The target was a plasmid stabilization protein from the Parcubacteria group.

Target sequence: MHRKLLFLHLSENDAREIAAYIADDNPTAAQRFRAAFGETTELLLRMPHIGSLRVSGKLALEDIRVVPVKDFERYFIFYRPIDEDIEIVRVLHGARDYASPF

Starting nanobody binder, numbered sequentially along the chain: QVQLQESGGGLVQAGDSLRLSCTTSGSIYGIYRMGWFRQAPGEEREFGASIDIFGTTKYADSVKGRFTISRDNAKNTVYLQMNSLKAEDTAVYYCAATSGFNARRASDYDYWGQGTQVTVSS

The two are predicted to dock like this:
């Protein structure tokens, strides 16, 4: 039995939209983003508490953690360890307004 | 718990096409990678194709160029379009899913469907 990576559908859409946005300008960079994203989520499966705990008025009760995507450090994975698994909640650019997505 | 249900199997003639579907249910979550394996009588499950959340595909050499994996995210469904079918493609086809980034073997997959029979006659 091993730890699973569970994507809320909004987080899947987030990741796809980011990859598509990058691809519009630089298809090679988009391929690197996709690989870096997978590498980052593999790290979360091994070290679920490595991300920084994020606390805000909306997030205080959710135990949300944040890691940057490897090599794409302006993009962040928001996730929560739950039992033995990892729930991916959002994937966002650091310059975006976070008040609405949560 | 994620549940996978295959459909679309059947009996066809060599040279025909067939489209398999795999629908995900029983969960509010998506899974990183979905794939198709197949198992002929007396053999182990063999990797066929996979697709991740970005649409990145991988294929076994034996099916490359003839099979196409795709996904419809709105329907939570993954498809396997099988063209130019040969008798050697006769097998039970299994849909599978995994959280692993570099999943290449059946042992890397966490979720499995019940399988659908594809039979290609001469």
């Amino acid at each position: 039995m091993h730890r699973k990576l569970l994507f809320l559908h909004l987080s899947e859409n987030d990741a796809r939209e980011i990859a598509a946005y990058i691809a519009d300008d630089n298809p090679t960079a988009a391929q690197r983003f996709r690989a870096a994203f997978g590498e980052t989520t593999e790290l979360l499966l091994r070290m679920p508490h490595i991300g920084s705990l994020r606390v805000s008025g909306k997030l205080a009760l959710e135990d949300i953690r944040v890691v940057p995507v490897k090599d794409f450090e302006r993009y962040f994975i928001f996730y929560r360890p739950i039992d033995e698994d990892i729930e991916i909640v959002r994937v966002l650019h650091g310059a975006r307004d976070y008040a609405s997505p949560f | 718990q994620v549940q996978l249900q295959e459909s679309g199997g059947g009996l066809v003639q060599a040279g025909d096409s067939l489209r398999l579907s795999c629908t995900t249910s029983g969960s509010i979550y998506g899974i990183y990678r979905m794939g198709w394996f197949r198992q002929a009588p007396g053999e182990e499950r063999e990797f066929g194709a996979s697709i991740d959340i970005f649409g990145t595909t991988k294929y076994a050499d034996s099916v490359k160029g003839r099979f196409t994996i795709s996904r419809d995210n709105a329907k939570n469904t993954v498809y396997l379009q099988m063209n130019s079918l040969k008798a050697e493609d006769t097998a039970v086809y299994y849909c599978a899913a995994t959280s692993g980034f570099n999943a290449r073997r059946a042992s890397d997959y966490d979720y499995w469907g019940q399988g659908t029979q594809v039979t290609v006659s001469s």

All structures and binding outcomes described here came from computation rather than measurement.

## Mutant 1

Y29F, F54L and G100D altered each of the binder's CDR loops. In CDR1, Tyr29 had contacted target Leu6, Phe7, Leu8 and Glu87, hydrogen-bonding to the last. In CDR2, Phe54 had rested against target Ala15, Arg16, Ala19, Phe33, Arg34 and Phe37; in CDR3, Gly100 had grazed target Glu42. In this model, the mutant bound far worse than the starting design. No reliable complex emerged, so individual effects could not be traced.

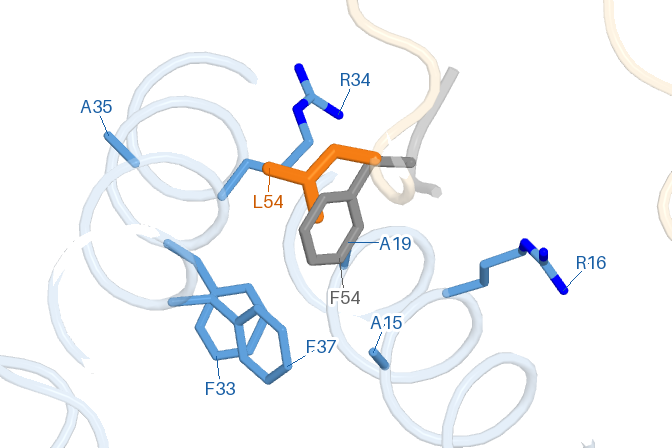
F54L laid onto the earlier pose by target Arg16, Phe33 and Phe37, with the old side chain gray, the new orange and target residues blue. Dashes in these pictures mark polar contacts in a single prediction; a bond that most other predictions lack is treated as absent in the text.

## Mutant 2

G30T, G55D and G100R replaced three glycines. Gly30 had shared a backbone hydrogen bond with target Phe7, Gly55 had lacked steady contacts, and Gly100 had skimmed target Glu42. The substitutions improved predicted binding, making this the incumbent. Thr30 kept the backbone bond and added hydrogen bonds to target His9 and Glu12. Asp55 and Arg100 formed salt bridges with target Arg16 and Glu42, respectively. Together these pairings probably outweighed binder Asn73's lost hold on Arg16.

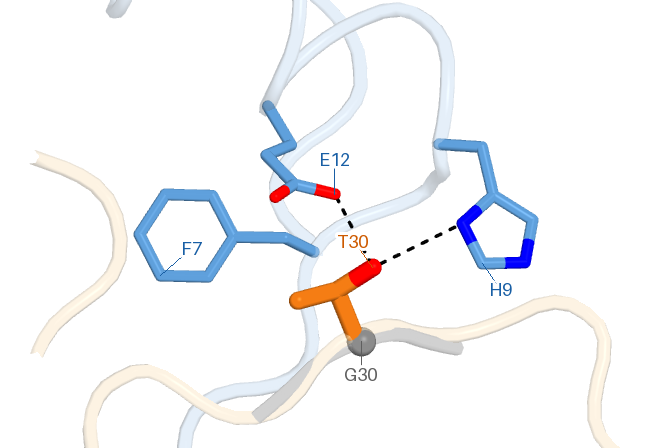
G30T beside target Phe7, His9 and Glu12.

## Mutant 3

S99N enlarged a CDR3 serine that had touched target Lys4 and Leu5 and hydrogen-bonded to the Leu5 backbone. Introduced into the incumbent, it produced a loss in predicted binding. Asn99 bonded to the backbone of target Arg3 instead, perhaps because a larger side chain fitted this strand less comfortably.

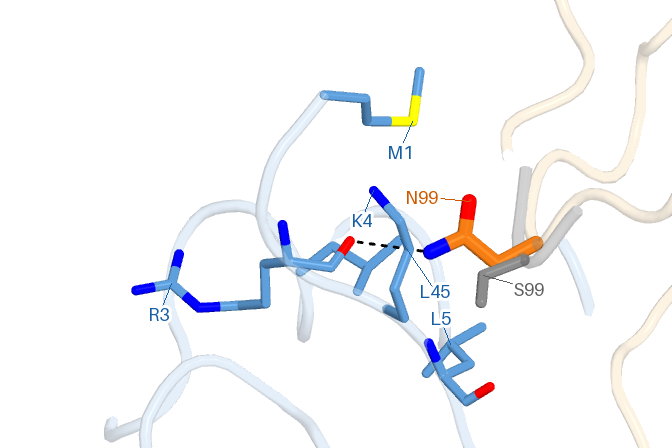
S99N near target Arg3, Lys4 and Leu5.

## Mutant 4

Y29D and F54N replaced the rings lying on the target's Leu6–Leu8 strand and its helices around Phe33 and Phe37. Predicted binding was far worse than the incumbent's. No dependable pose was found; small polar groups presumably covered these largely nonpolar surfaces poorly.

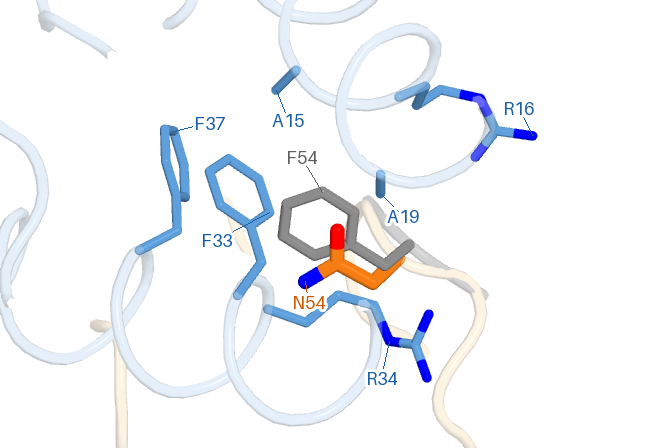
F54N laid onto the earlier pose near target Ala19, Phe33 and Phe37.

## Mutant 5

T30G, S99R and Y111R changed the threonine bonded to target His9 and Glu12, the serine bonded to target Leu5, and a CDR3 tyrosine against target Lys4. The model left this mutant much weaker than the incumbent. Its placement was uncertain, though two arginines near Lys4 may have introduced repulsion.

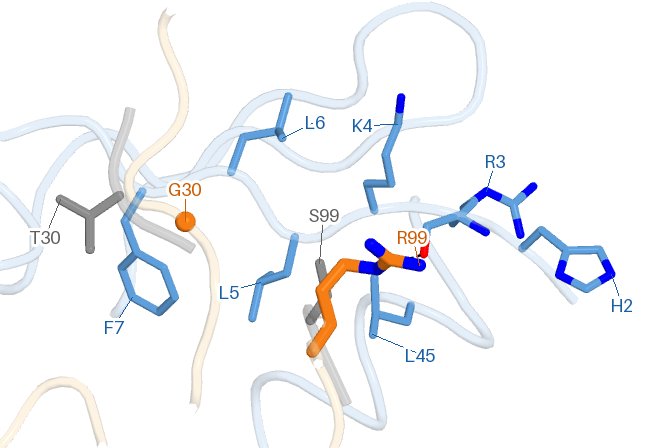
S99R and T30G with target Lys4, Leu5 and Phe7.

## Mutant 6

I28V shortened a CDR1 residue resting on target Leu8. It appeared to improve modelled binding and was carried forward. Val28 only brushed target Phe7, Leu8 and His9, so the contacts did not explain the gain.

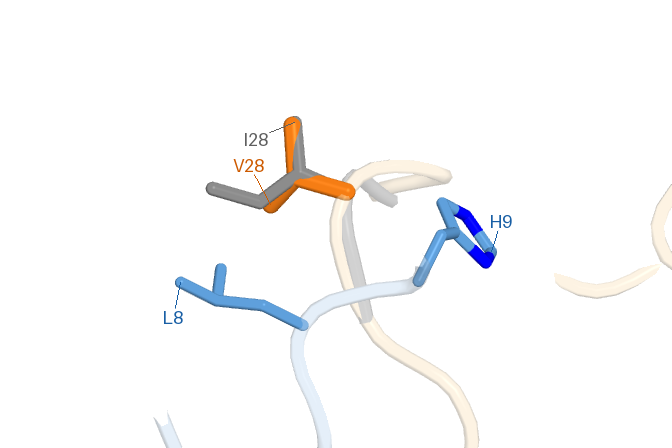
I28V beside target Leu8 and His9.

## Mutant 7

D110I and Y111W changed two CDR3 residues lying against target Lys4. Together they produced a predicted gain, and the mutant became the incumbent. Both retained Lys4, while Ile110 reached target His2 and Trp111 reached target Leu6. Binder Ser99 traded Lys4 for target Leu45, and binder Phe101 added target Glu39. Broader nonpolar coverage probably helped, although neither substitution was tested alone.

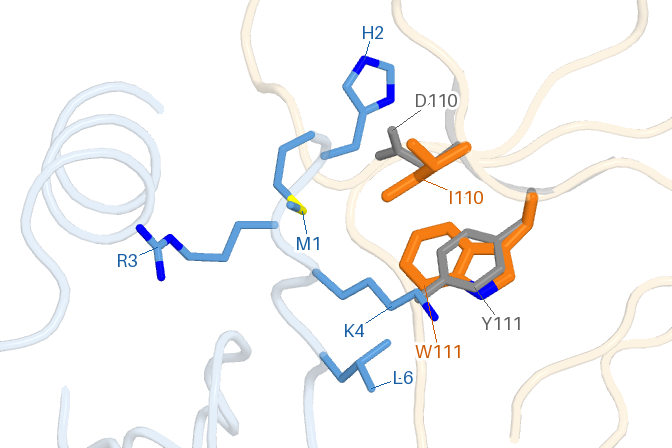
D110I and Y111W near target His2, Lys4 and Leu6.

## Mutant 8

Y32N, F54Y and S99Q altered the CDR1 tyrosine on target Phe7, the phenylalanine on the helices, and the serine bonded to target Leu5. Computed binding fell far below the incumbent's. The binder adopted a different pose: Gln99 kept the Leu5 bond, but Asn32 left Phe7, and Tyr54 moved to target Ala35 and Glu39. The added hydroxyl may have suited the original, largely nonpolar site poorly.

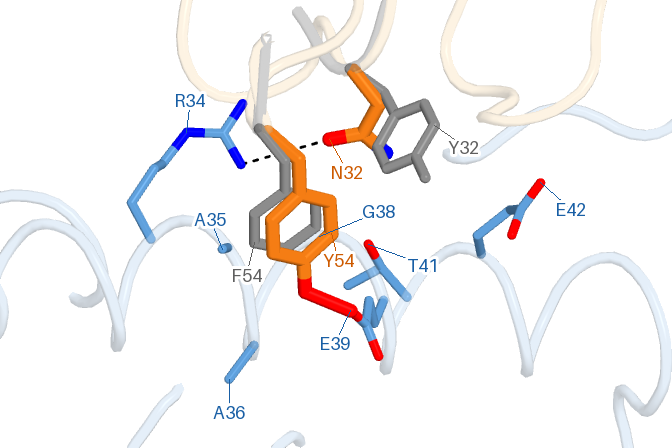
F54Y and Y32N near target Ala35, Gly38 and Glu39, with the old binder laid onto the new pose.

## Mutant 9

Y29F, F54W and F101L changed the tyrosine bonded to target Glu87, the ring on the helices, and a CDR3 phenylalanine spanning target Ala35, Gly38, Glu39 and Glu42. In this model, binding was much worse than the incumbent's. Phe29 lost the Glu87 bond and target Phe7, Trp54 lost target Phe33, and Leu101 touched only Gly38 and Glu42, without the former backbone hydrogen bond to Glu42. Hydrophobicity alone seemed insufficient without the matching shape.

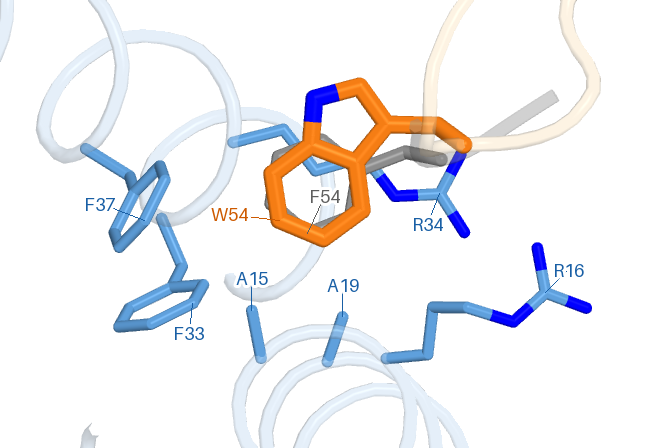
F54W among target Arg16, Phe33, Arg34 and Phe37.

## Mutant 10

I31T and R100E replaced a CDR1 isoleucine grazing target Leu6 and the arginine paired with target Glu42. They impaired predicted binding. Thr31 remained marginal, whereas Glu100 placed like charge beside Glu42, the likelier cause. Binder Thr30 also lost its bond to target His9.

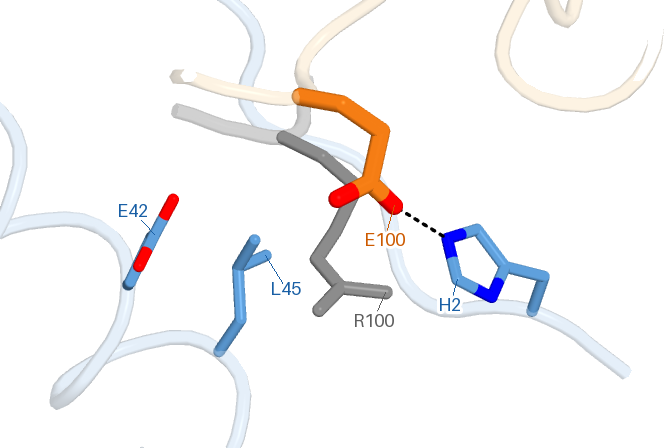
R100E near target Glu42 and Leu45.

## Mutant 11

Y32I removed the ring lying against target Phe7. In the incumbent, it produced a large predicted loss. Ile32 touched target Leu5 and Phe7, but binder Tyr29 lost target Leu8 and Glu87, suggesting that the ring had helped position CDR1.

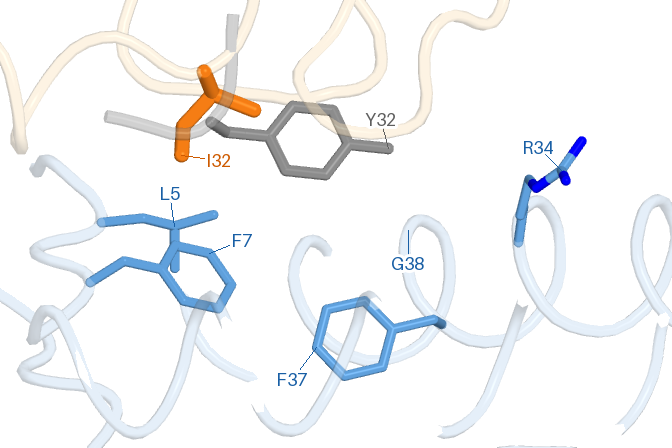
Y32I near target Leu5, Phe7 and Phe37.

## Mutant 12

V28I, T30G and R100G restored starting residues where valine had brushed target Leu8, threonine had bonded to target His9 and Glu12, and arginine had paired with target Glu42. Modelled binding was far poorer than the incumbent's. Ile28 remained peripheral, while the glycines gave up those side-chain interactions and binder Asp55 lost target Arg16. This thinner polar network probably contributed.

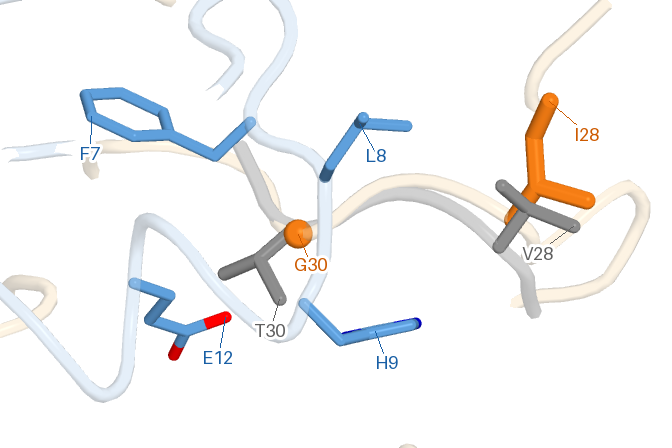
T30G and V28I beside target Phe7, Leu8, His9 and Glu12.

## Mutant 13

F101L and Y109R changed the ring on the target's Ala35–Glu42 helix and a CDR3 tyrosine grazing target His2. The model rated binding far below the incumbent's. No credible pose resulted, although leucine's smaller surface was a plausible liability, as in mutant 9.

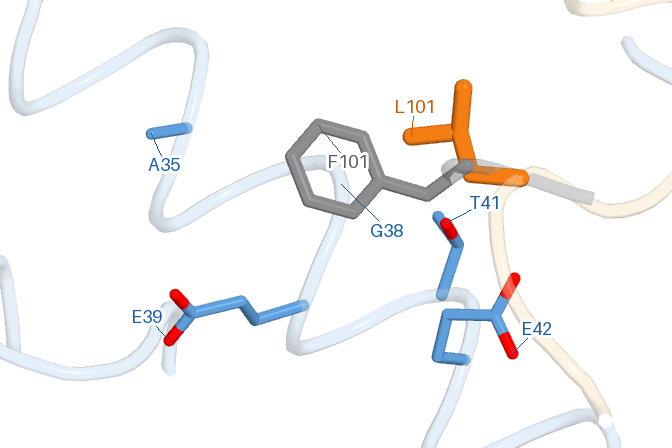
F101L laid onto the earlier pose near target Ala35, Gly38 and Glu42.

## Mutant 14

S99N was repeated in the current incumbent, where serine bonded to the target Leu5 backbone and touched target Leu45. It severely impaired predicted binding. Asn99 kept both interactions and added a bond to target Arg3, so a missing hydrogen bond could not be blamed. Binder Phe101 lost target Glu39 and binder Ile110 lost target Lys4, suggesting that extra bulk disturbed CDR3.

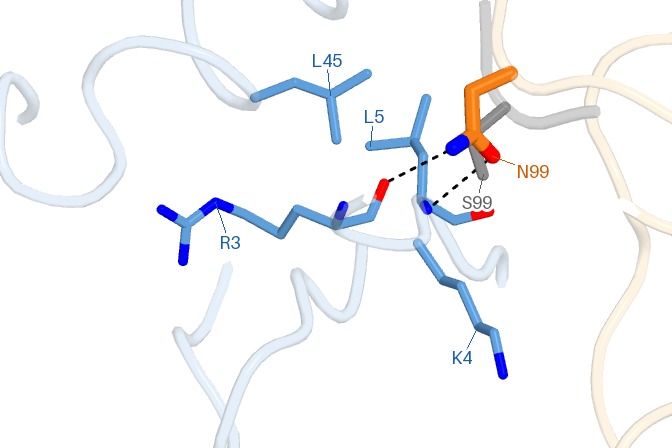
S99N with target Arg3, Leu5 and Leu45.

## Mutant 15

Y32L placed another aliphatic residue where tyrosine had met target Phe7. It produced a large loss in computed binding. Leu32 still touched Phe7, but binder Ser99 and Phe101 lost target Leu45 and Glu39, respectively. As with isoleucine, a branched chain apparently could not replace the flat ring.

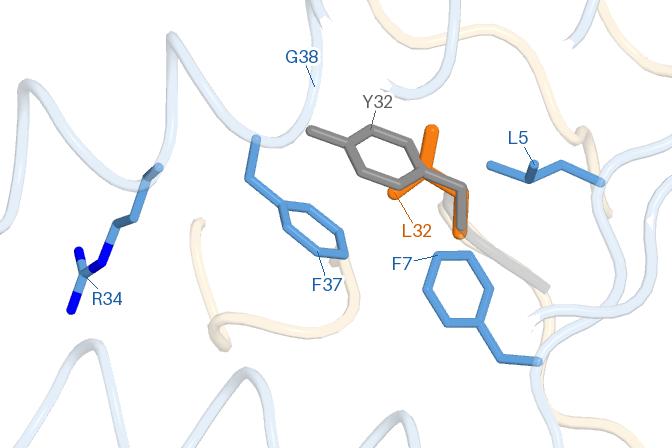
Y32L near target Phe7, Phe37 and Gly38.

## Mutant 16

V28I and T30G reverted the valine near target Leu8 and the threonine bonded to target His9 and Glu12. Predicted binding was worse than the incumbent's. Ile28 gained a backbone bond to His9, but Gly30 held only target Phe7, and binder Asp55 lost its salt bridge. The decline was smaller than in mutant 12, which differed only by R100G, implying that binder Arg100 contributed in its own right.

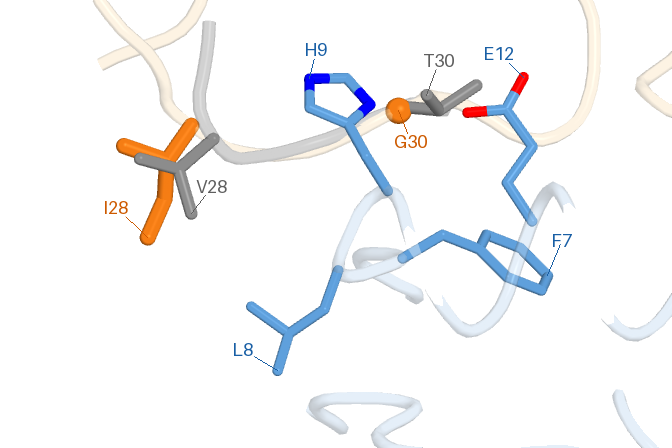
T30G and V28I near target Leu8, His9 and Glu12.

## Mutant 17

T56E and W111L changed a CDR2 threonine skimming target Arg34 and the tryptophan covering target Lys4 and Leu6. In this model, they left the binder weaker than the incumbent. Glu56 formed a salt bridge with Arg34, but binder Asp55 lost its own with target Arg16, and Leu111 merely grazed Lys4. The new ion pair apparently did not offset these losses.

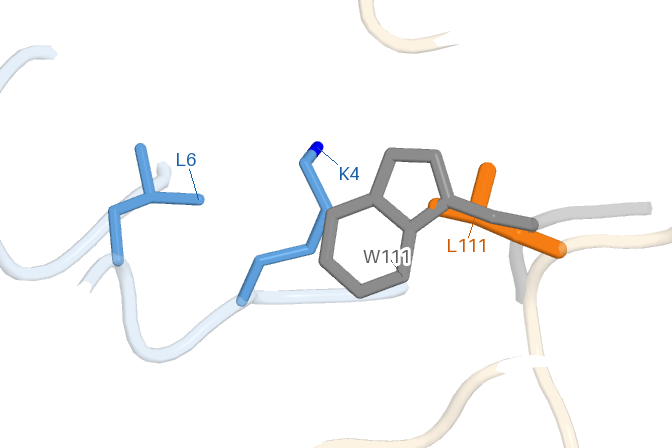
W111L beside target Lys4 and Leu6.

## Mutant 18

Y29K replaced the tyrosine spanning target Leu6 to Leu8 and bonded to target Glu87. It greatly impaired modelled binding. No trustworthy pose was obtained; although lysine could in principle pair with Glu87, it probably could not replace the ring's packing.

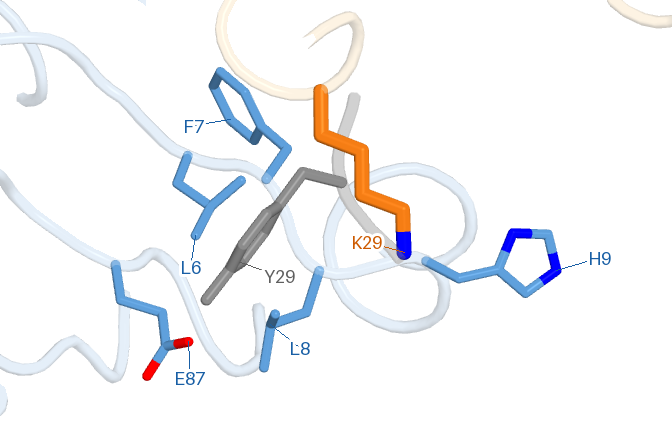
Y29K near target Leu6, Leu8 and Glu87.

## Mutant 19

F54K and I110Q replaced the phenylalanine on the target helices and the isoleucine against target His2 and Lys4. They produced a steep predicted loss relative to the incumbent. The complex could not be placed reliably, but lysine would have brought positive charge to a nonpolar patch bordered by target Arg16 and Arg34.

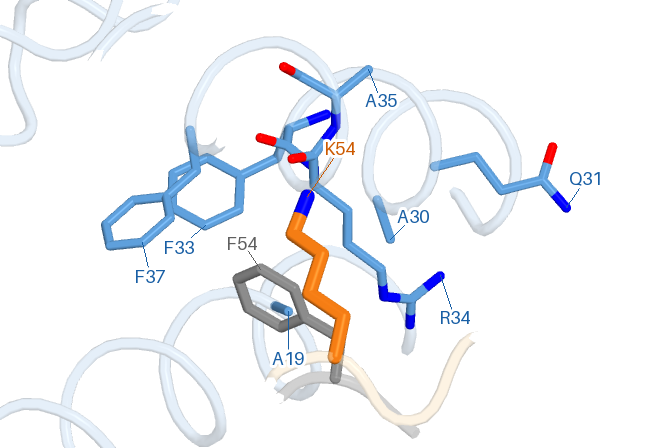
F54K laid onto the earlier pose near target Phe33, Arg34 and Phe37.

## What the predictions favored

The best design was mutant 7, carrying I28V, G30T, G55D, G100R, D110I and Y111W. It had a confidently modelled interface and was predicted to bind far better than the starting nanobody.

Its sequence was: QVQLQESGGGLVQAGDSLRLSCTTSGSVYTIYRMGWFRQAPGEEREFGASIDIFDTTKYADSVKGRFTISRDNAKNTVYLQMNSLKAEDTAVYYCAATSRFNARRASDYIWWGQGTQVTVSS

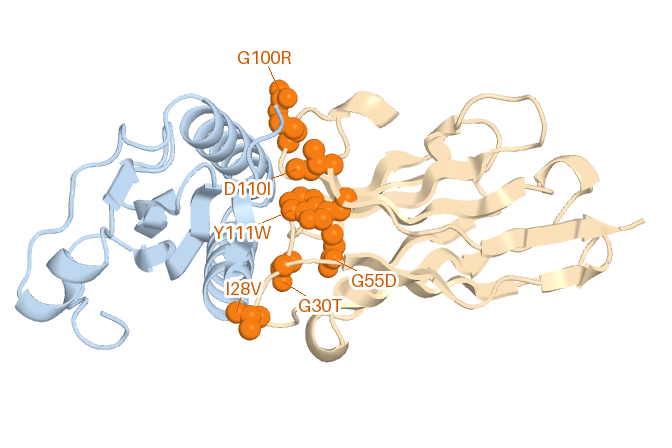
The final complex, with the target pale blue, the binder pale orange and side chains differing from the start as orange spheres.

The predictions favored an aromatic framework of contacts: binder Tyr29 across target Leu6, Leu8 and Glu87, Tyr32 on target Phe7, Phe54 against target Phe33 and Phe37, and Phe101 over target Gly38. Single substitutions supported the two tyrosines directly, whereas the phenylalanines were changed only in combinations.

Around these rings, the model preferred a small hydroxyl side chain at binder position 99 for the target Leu5 backbone, threonine at 30 for target His9 and Glu12, an acid at 55 for target Arg16, and a base at 100 for target Glu42. It also favored valine at binder position 28 and bulky nonpolar residues at 110 and 111, over target His2, Lys4 and Leu6. The changes to avoid, on these predictions, were replacing the central rings even with other hydrophobic residues, enlarging binder Ser99, and placing an acid beside target Glu42.